# A helical minibinder against the protease Prp

Target, the ribosomal processing cysteine protease Prp of Candidatus Hepatoplasma crinochetorum: MIFINFYKNKQQEFIKFKIKGHADLNKDDLKNKLICAGCSAIIFGTVNSLDNLDHNNCQILIKDNLIEINILKITIQNQILLKGLYYSLSTLQEDNYDNIKIKIG

Starting binder, 78 residues: SSMSISEFIRLSARASRGFFRALEELSEEIAEELVALQIETHASFFEEYAEEGGEDGEEAIEELRRLFREAYEEVKSR

A model of the two together, with the target as the first chain:
Amino acid sequence: MIFINFYKNKQQEFIKFKIKGHADLNKDDLKNKLICAGCSAIIFGTVNSLDNLDHNNCQILIKDNLIEINILKITIQNQILLKGLYYSLSTLQEDNYDNIKIKIG
Amino acid sequence: SSMSISEFIRLSARASRGFFRALEELSEEIAEELVALQIETHASFFEEYAEEGGEDGEEAIEELRRLFREAYEEVKSR
Repeated sequence: MIFINFYKNKQQEFIKFKIKGHADLNKDDLKNKLICAGCSAIIFGTVNSLDNLDHNNCQILIKDNLIEINILKITIQNQILLKGLYYSLSTLQEDNYDNIKIKIG
Repeated sequence: SSMSISEFIRLSARASRGFFRALEELSEEIAEELVALQIETHASFFEEYAEEGGEDGEEAIEELRRLFREAYEEVKSR
């Protein structure tokens, strides 16, 4: 199970993103590997965009089975990119409900 | 008859439409740069599975670039 959390402040601005876990590890098939690759591609596409456009205002932590994006200073650019991240992951989750859980809060 | 790399690339292109719509709030010049970066980032992740997917993954990766570019152009035109 992949767990995705978006966090907002009182002004409804994104301040943090967190992803933890794997697709179902008890299934040895290509689908689960591709779900993980698809999530990674979406997330790193966003990370690379933040790094290119707004790197001084974000802190990114990457570990085994955990990726965090922390917003240090709210900017138009990082809010657009996190909104885009949310939309992309939500679309992926719609076809993979059993493997991906997304929460805001 | 399990999911192929090609099928997942089509899903990823569909998922990218949301990201591309968010980019509309940026200048067209910046949006184009980030779209290119998004496409190549996706290509690099799926390339690792190209030969493991049971079909011609190289052909699927080239299709990825076309599908993502088409998705962005479709989002731009209304």

The site was a helical surface. Binder helix 1 ran mainly along target Ile80 to Asp95, with salt bridges at target Lys83 and Asp95. Binder helix 2 followed target Lys33 to Leu53, a stretch with a flat floor of small residues: Ala37, Gly38, Ala41 and Gly45.

Every structure and outcome here was computed, and none was measured at the bench. Each mutant was made from the working design, the best binder up to that point, and compared with it.

## The helix faces and their edges

The first mutant, p.Glu25Arg + p.Leu37Lys + p.Gln38Thr, gave a large predicted loss. Binder Glu25 had formed a salt bridge with target Lys83, where arginine now placed a like charge. Binder Lys37 gave up the contact with target Asn48, and the shorter Thr38 no longer reached target Gly45. Any of these could have contributed.

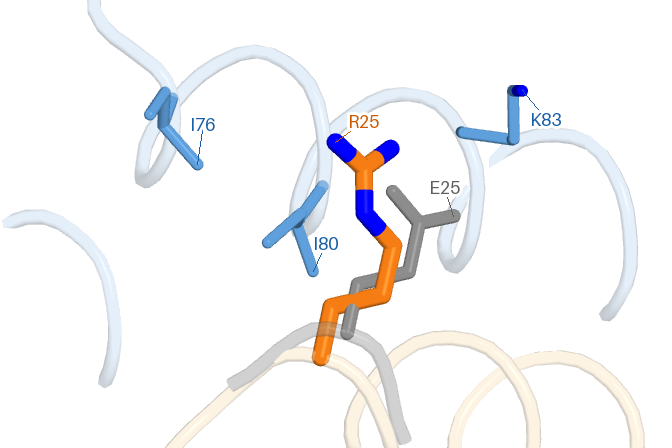
The p.Glu25Arg edit near target Ile76, Ile80 and Lys83, with the old side chain gray, the new one orange and target residues blue. Dashes in these pictures mark polar contacts in a single prediction; some don't hold up in repeat predictions, and the text doesn't count them.

With p.Phe8Ala + p.Phe46Val, the predicted loss was again large. Binder Phe8 had covered target Leu34, Ile35, Gly38 and Leu92, and binder Phe46 had also met target Leu34. The mutant could not be placed reliably, so the cost of removing both rings from this patch remained an inference.

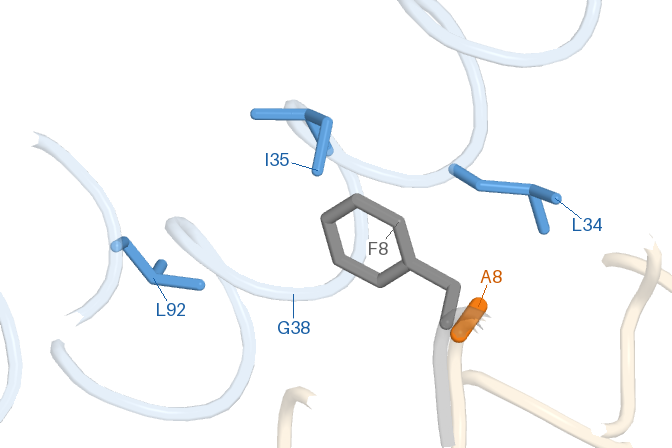
The p.Phe8Ala edit beside target Leu34, Ile35, Gly38 and Leu92.

Combining p.Gly18Ala + p.Leu34Asp + p.Phe46Trp brought a large predicted loss. Binder Gly18 had grazed target Gly84 and Tyr87, while binder Leu34 and Phe46 had rested on target Ser49 and Leu34, respectively. Added bulk or a partly buried charge may have interfered, but the new arrangement was too uncertain to tell.

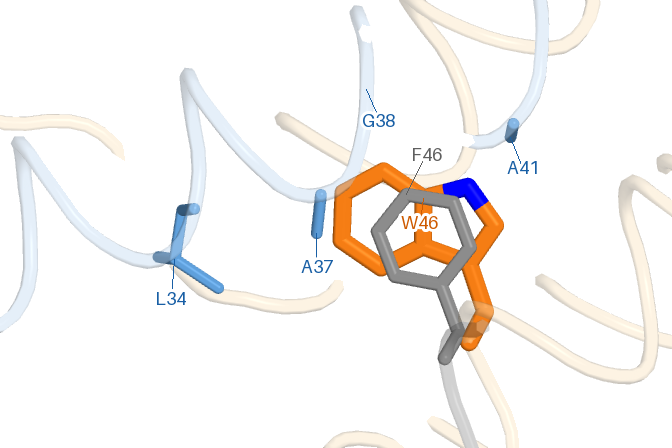
The p.Phe46Trp edit beside target Leu34, Ala37, Gly38 and Ala41.

The pair p.Glu25Arg + p.Phe45Tyr left the prediction about unchanged and was not kept. Binder Tyr45 covered target Ser40, Ala41 and Phe44 as phenylalanine had. Binder Arg25 lost the bridge to target Lys83, suggesting that this bridge was dispensable and that the first mutant's loss involved its other edits.

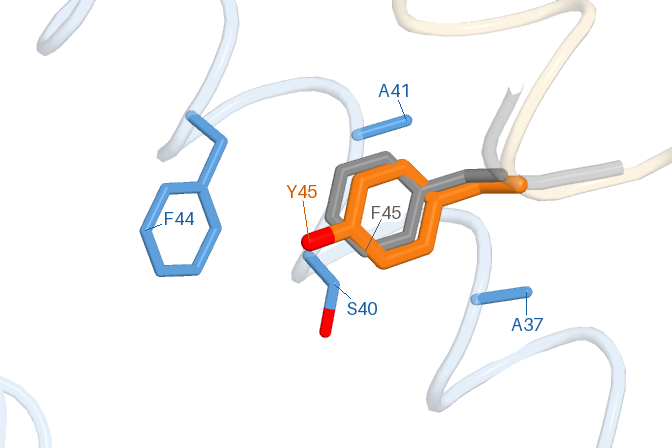
The p.Phe45Tyr edit beside target Ala37, Ser40, Ala41 and Phe44.

## The centre and the patch around target Leu34

The mutant p.Phe8Ala + p.Phe19Tyr + p.Ile30Thr gave a predicted gain and became the working design. Binder Tyr19 stayed over target Gly84, traded target Leu81 for Leu85 and hydrogen-bonded to target Thr46. Binder Ala8 retained only target Leu34, which binder Met3 now also met, and binder Thr30 kept target Leu53. A ring with a polar tip plausibly suited this mixed surface, though no edit was isolated.

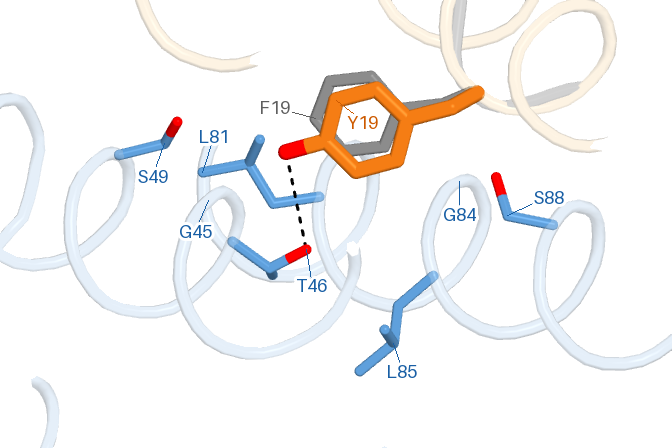
The p.Phe19Tyr edit among target Thr46, Ser49, Leu81, Gly84 and Leu85.

Adding p.Gln38Ile + p.Tyr49Phe made little predicted difference, and neither edit was retained. Binder Ile38 could not reproduce glutamine's hydrogen bond to the backbone of target Ile42, while binder Phe49 still lay against target Lys33 and Leu34. Neither that bond nor the tyrosine hydroxyl seemed essential.

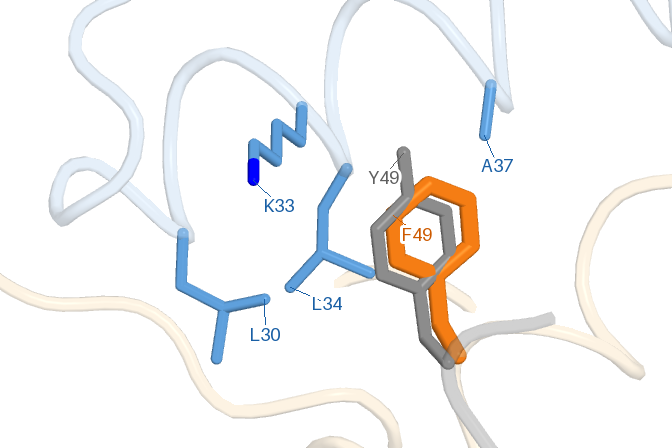
The p.Tyr49Phe edit beside target Leu30, Lys33, Leu34 and Ala37.

For p.Leu34Ser + p.Gln38Leu + p.Phe46Glu, the result was a large predicted loss. Binder Ser34 hydrogen-bonded to target Ser49 but left target Leu53, and binder Leu38 only skimmed the floor. Binder Glu46 hardly reached target Leu34, Ala37 and Gly38, which the ring had covered. Polar groups were probably poor replacements for this nonpolar packing.

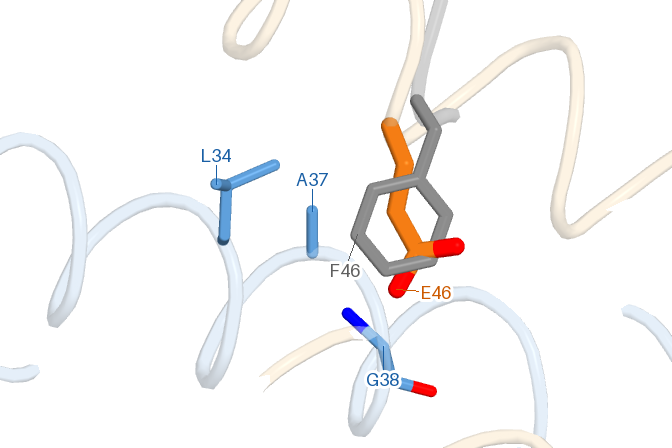
The p.Phe46Glu edit facing target Leu34, Ala37 and Gly38.

Next, p.Leu34Gly + p.Phe46Trp produced a predicted loss. Binder Trp46 kept phenylalanine's partners, whereas binder Gly34 lost most of its contact with target Ser49 and Leu53. Glycine also tends to destabilize helices, making it the more visible suspect without clearing tryptophan.

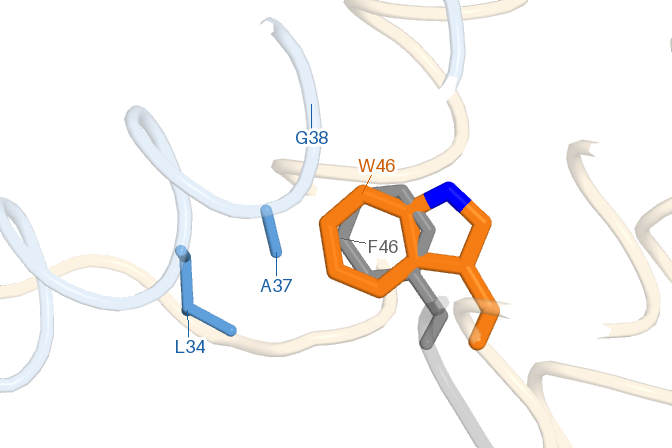
The p.Phe46Trp edit facing target Leu34, Ala37 and Gly38.

The edits p.Ser4Phe + p.Tyr19Ser + p.Phe46Val led to a large predicted loss. Binder Phe4 picked up target Leu30, Lys33 and Leu34, but binder Met3 lost contacts there and binder Val46 fell out of reach. Binder Ser19 exchanged target Thr46 and Leu85 for hydrogen bonds to target Ser88 and the Gly84 backbone. The new contacts apparently could not replace the rings at positions 19 and 46.

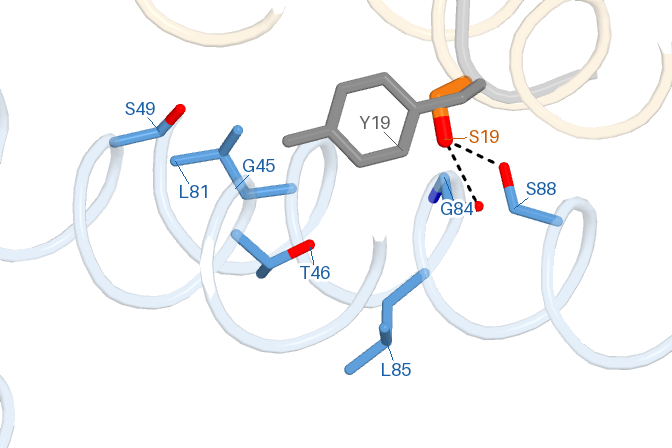
The p.Tyr19Ser edit among target Thr46, Gly84, Leu85 and Ser88.

With p.Met3Gln + p.Tyr19His + p.Phe46Trp came a predicted loss. Binder Gln3 left target Lys31, Leu34 and Ile35, while binder Trp46 kept the same neighbours. Binder His19 bonded to the backbone of target Gly84 and Leu85 in place of target Thr46. Reduced hydrophobic cover at positions 3 and 19 was one possible cause.

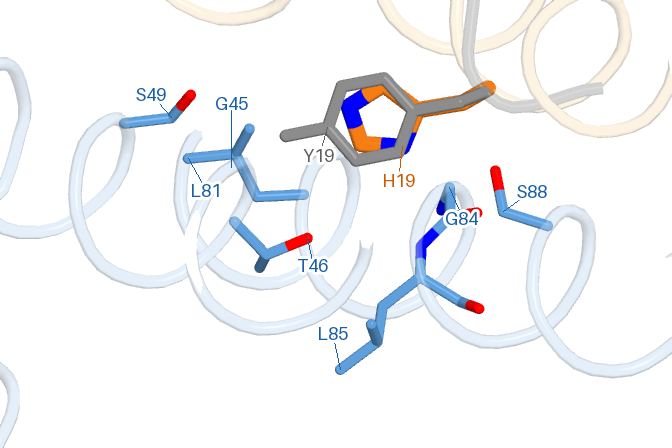
The p.Tyr19His edit among target Thr46, Gly84 and Leu85.

## The surface around target Ser88

The mutant p.Ala15Ile + p.Phe46Leu + p.Tyr49Phe showed a large predicted loss. Binder Ile15 kept alanine's contacts with target Ser88, Thr91 and Leu92 and added target Ile42, but binder Leu11 came off target Leu92, perhaps through crowding. Binder Leu46 only brushed target Leu34, while binder Phe49 preserved tyrosine's contacts.

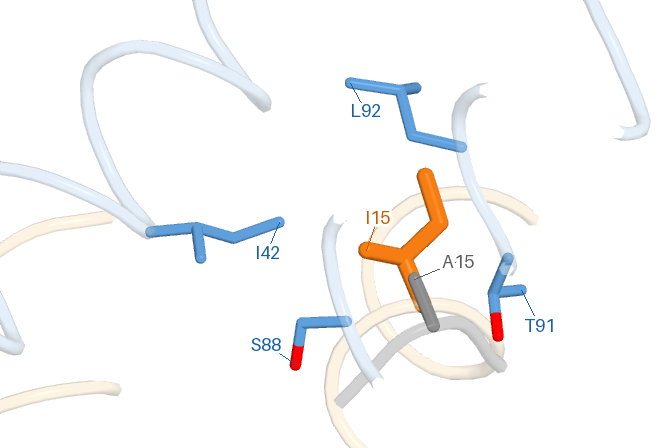
The p.Ala15Ile edit against target Ile42, Ser88, Thr91 and Leu92.

Pairing p.Ala15Thr + p.Thr41Asn also caused a large predicted loss. Binder Thr15 had the same partners as alanine, so its contacts offered no explanation, although β-branched residues suit helices less well. Binder Asn41 hydrogen-bonded to target Asn48 but left target Ala41 and Phe44, which may have favoured threonine's methyl group.

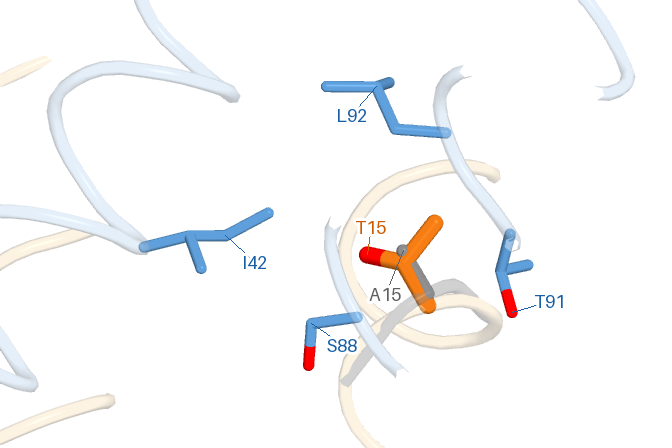
The p.Ala15Thr edit against target Ile42, Ser88, Thr91 and Leu92.

For p.Ala15Ile + p.Tyr19Leu, the predicted loss was large. Binder Ile15 again reached target Ile42 as binder Leu11 left target Leu92. Binder Leu19 held target Gly84 but lost target Thr46 and Leu85. The repeated pattern suggested limited room at position 15, though losing tyrosine could also have mattered.

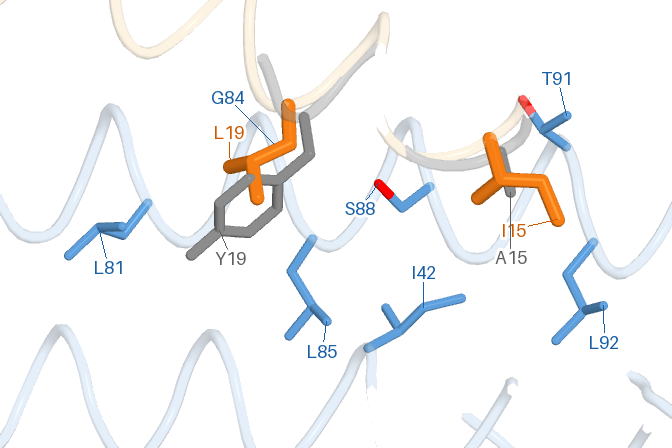
The edits p.Ala15Ile + p.Tyr19Leu near target Ile42, Gly84, Leu85, Ser88 and Leu92.

## The floor and its polar rim

The mutant p.Gln38Trp + p.Phe46Ile was roughly neutral in the prediction and was set aside. Binder Trp38 lay across target Ile42 and Gly45, replacing a hydrogen bond with packing, while binder Ile46 made no lasting contact. Either the effects cancelled, or both were small.

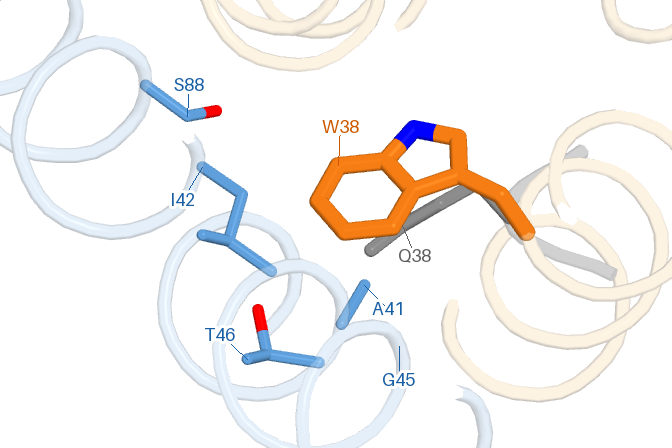
The p.Gln38Trp edit near target Ala41, Ile42, Gly45 and Thr46.

Introducing p.Arg14Thr + p.Leu23His resulted in a large predicted loss. Binder Thr14 lost arginine's salt bridge to target Asp95 and scarcely met target Thr91. Binder His23, like leucine, only grazed target Ile80 and Leu81. The missing bridge was the clearer explanation, but histidine might have disturbed the binder's own packing.

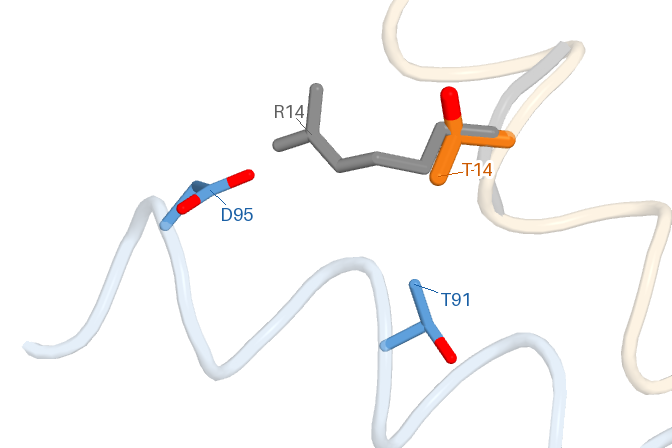
The p.Arg14Thr edit near target Thr91 and Asp95.

The combination p.Glu25Leu + p.His42Trp gave a large predicted loss. Binder Leu25 kept target Ile80 without the bridge to target Lys83. Binder Trp42 added target Gly38 to histidine's partners, target Ala41 and Ile42. Since that bridge had seemed dispensable earlier, excess bulk at position 42 was the likelier cause.

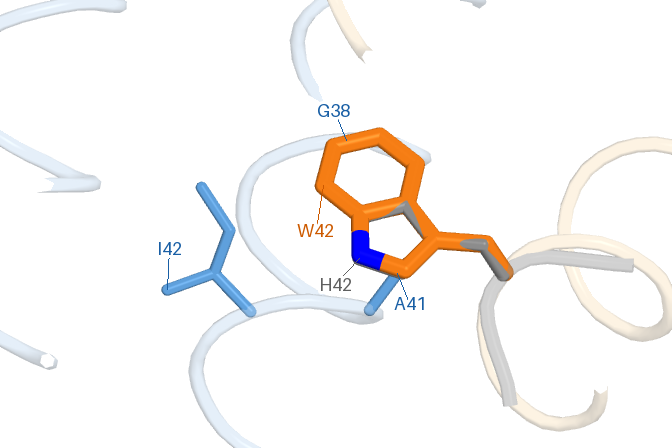
The p.His42Trp edit over target Gly38, Ala41 and Ile42.

The edits p.Leu37Ile + p.Gln38Trp yielded a predicted gain, and both entered the working design. Binder Ile37 kept target Asn48 and shifted from target Ser49 to Asn52, to which binder Glu33 now hydrogen-bonded. Binder Trp38 covered target Ile42 and Gly45, and binder Tyr19 bonded to target Ser49. Glycine plausibly left room for the broad ring, whose benefit p.Phe46Ile may earlier have masked, but the gain belonged to the pair.

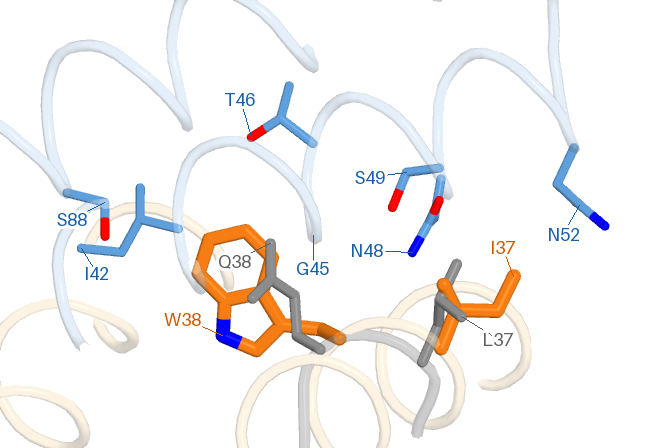
The edits p.Leu37Ile + p.Gln38Trp near target Ile42, Gly45, Asn48, Ser49 and Asn52.

On that background, p.Glu33Ser + p.Phe46Glu brought a predicted loss. Binder Ser33 lost the hydrogen bond to target Asn52, and binder Glu46 again made only glancing contact with target Leu34, Ala37 and Gly38. A carboxylate probably fitted that nonpolar patch poorly.

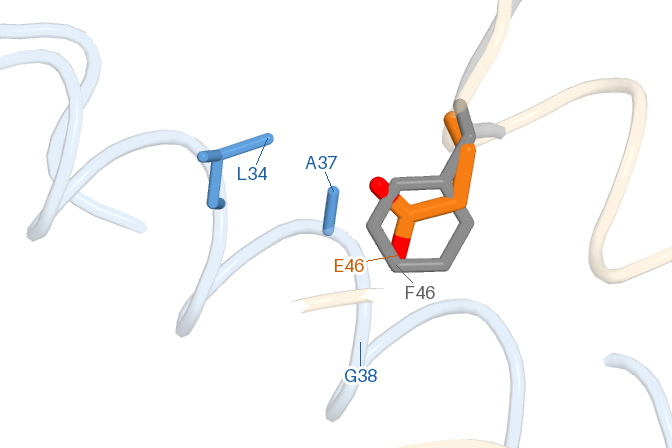
The p.Phe46Glu edit beside target Leu34, Ala37 and Gly38.

## The whole interface

The best design carried p.Phe8Ala + p.Phe19Tyr + p.Ile30Thr + p.Leu37Ile + p.Gln38Trp. It showed a large predicted gain over the start, and its interface was modelled with confidence.

Final binder: SSMSISEAIRLSARASRGYFRALEELSEETAEELVAIWIETHASFFEEYAEEGGEDGEEAIEELRRLFREAYEEVKSR

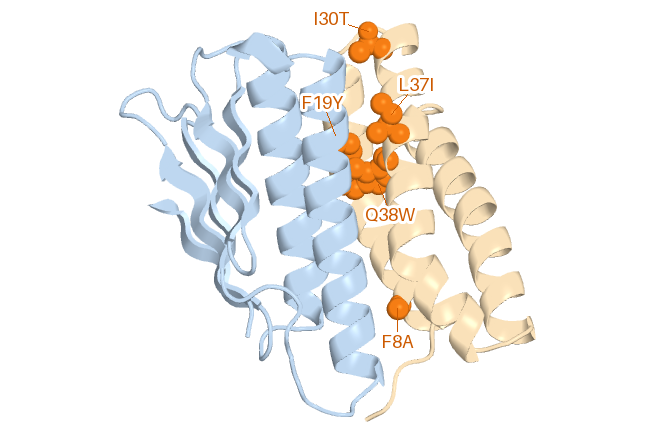
The final complex, with the target pale blue, the binder pale orange and side chains that differ from the start as orange spheres.

Because edits always came in groups, preferences at single positions remained inferences. The predictions favoured aromatic rings over the target's small residues: binder Tyr19 on target Gly84, with its hydroxyl toward target Thr46 or Ser49; binder Trp38 on target Gly45; phenylalanine or tyrosine at binder position 45 on target Ala41; and binder Phe46 on target Ala37 and Gly38. Around these, they favoured a binder with a small Ala15, a hydrophobic Leu34, Ile37 alongside Trp38, the modestly sized Thr41 and His42, and a positive Arg14 facing target Asp95.

The predictions tolerated binder Ala8, Thr30 and Phe49, and in one mutant the absence of the bridge to target Lys83. They disfavoured binders with β-branched residues at 15, serine, histidine or leucine at 19, polar residues or glycine at 34, tryptophan at 42, or glutamate at 46.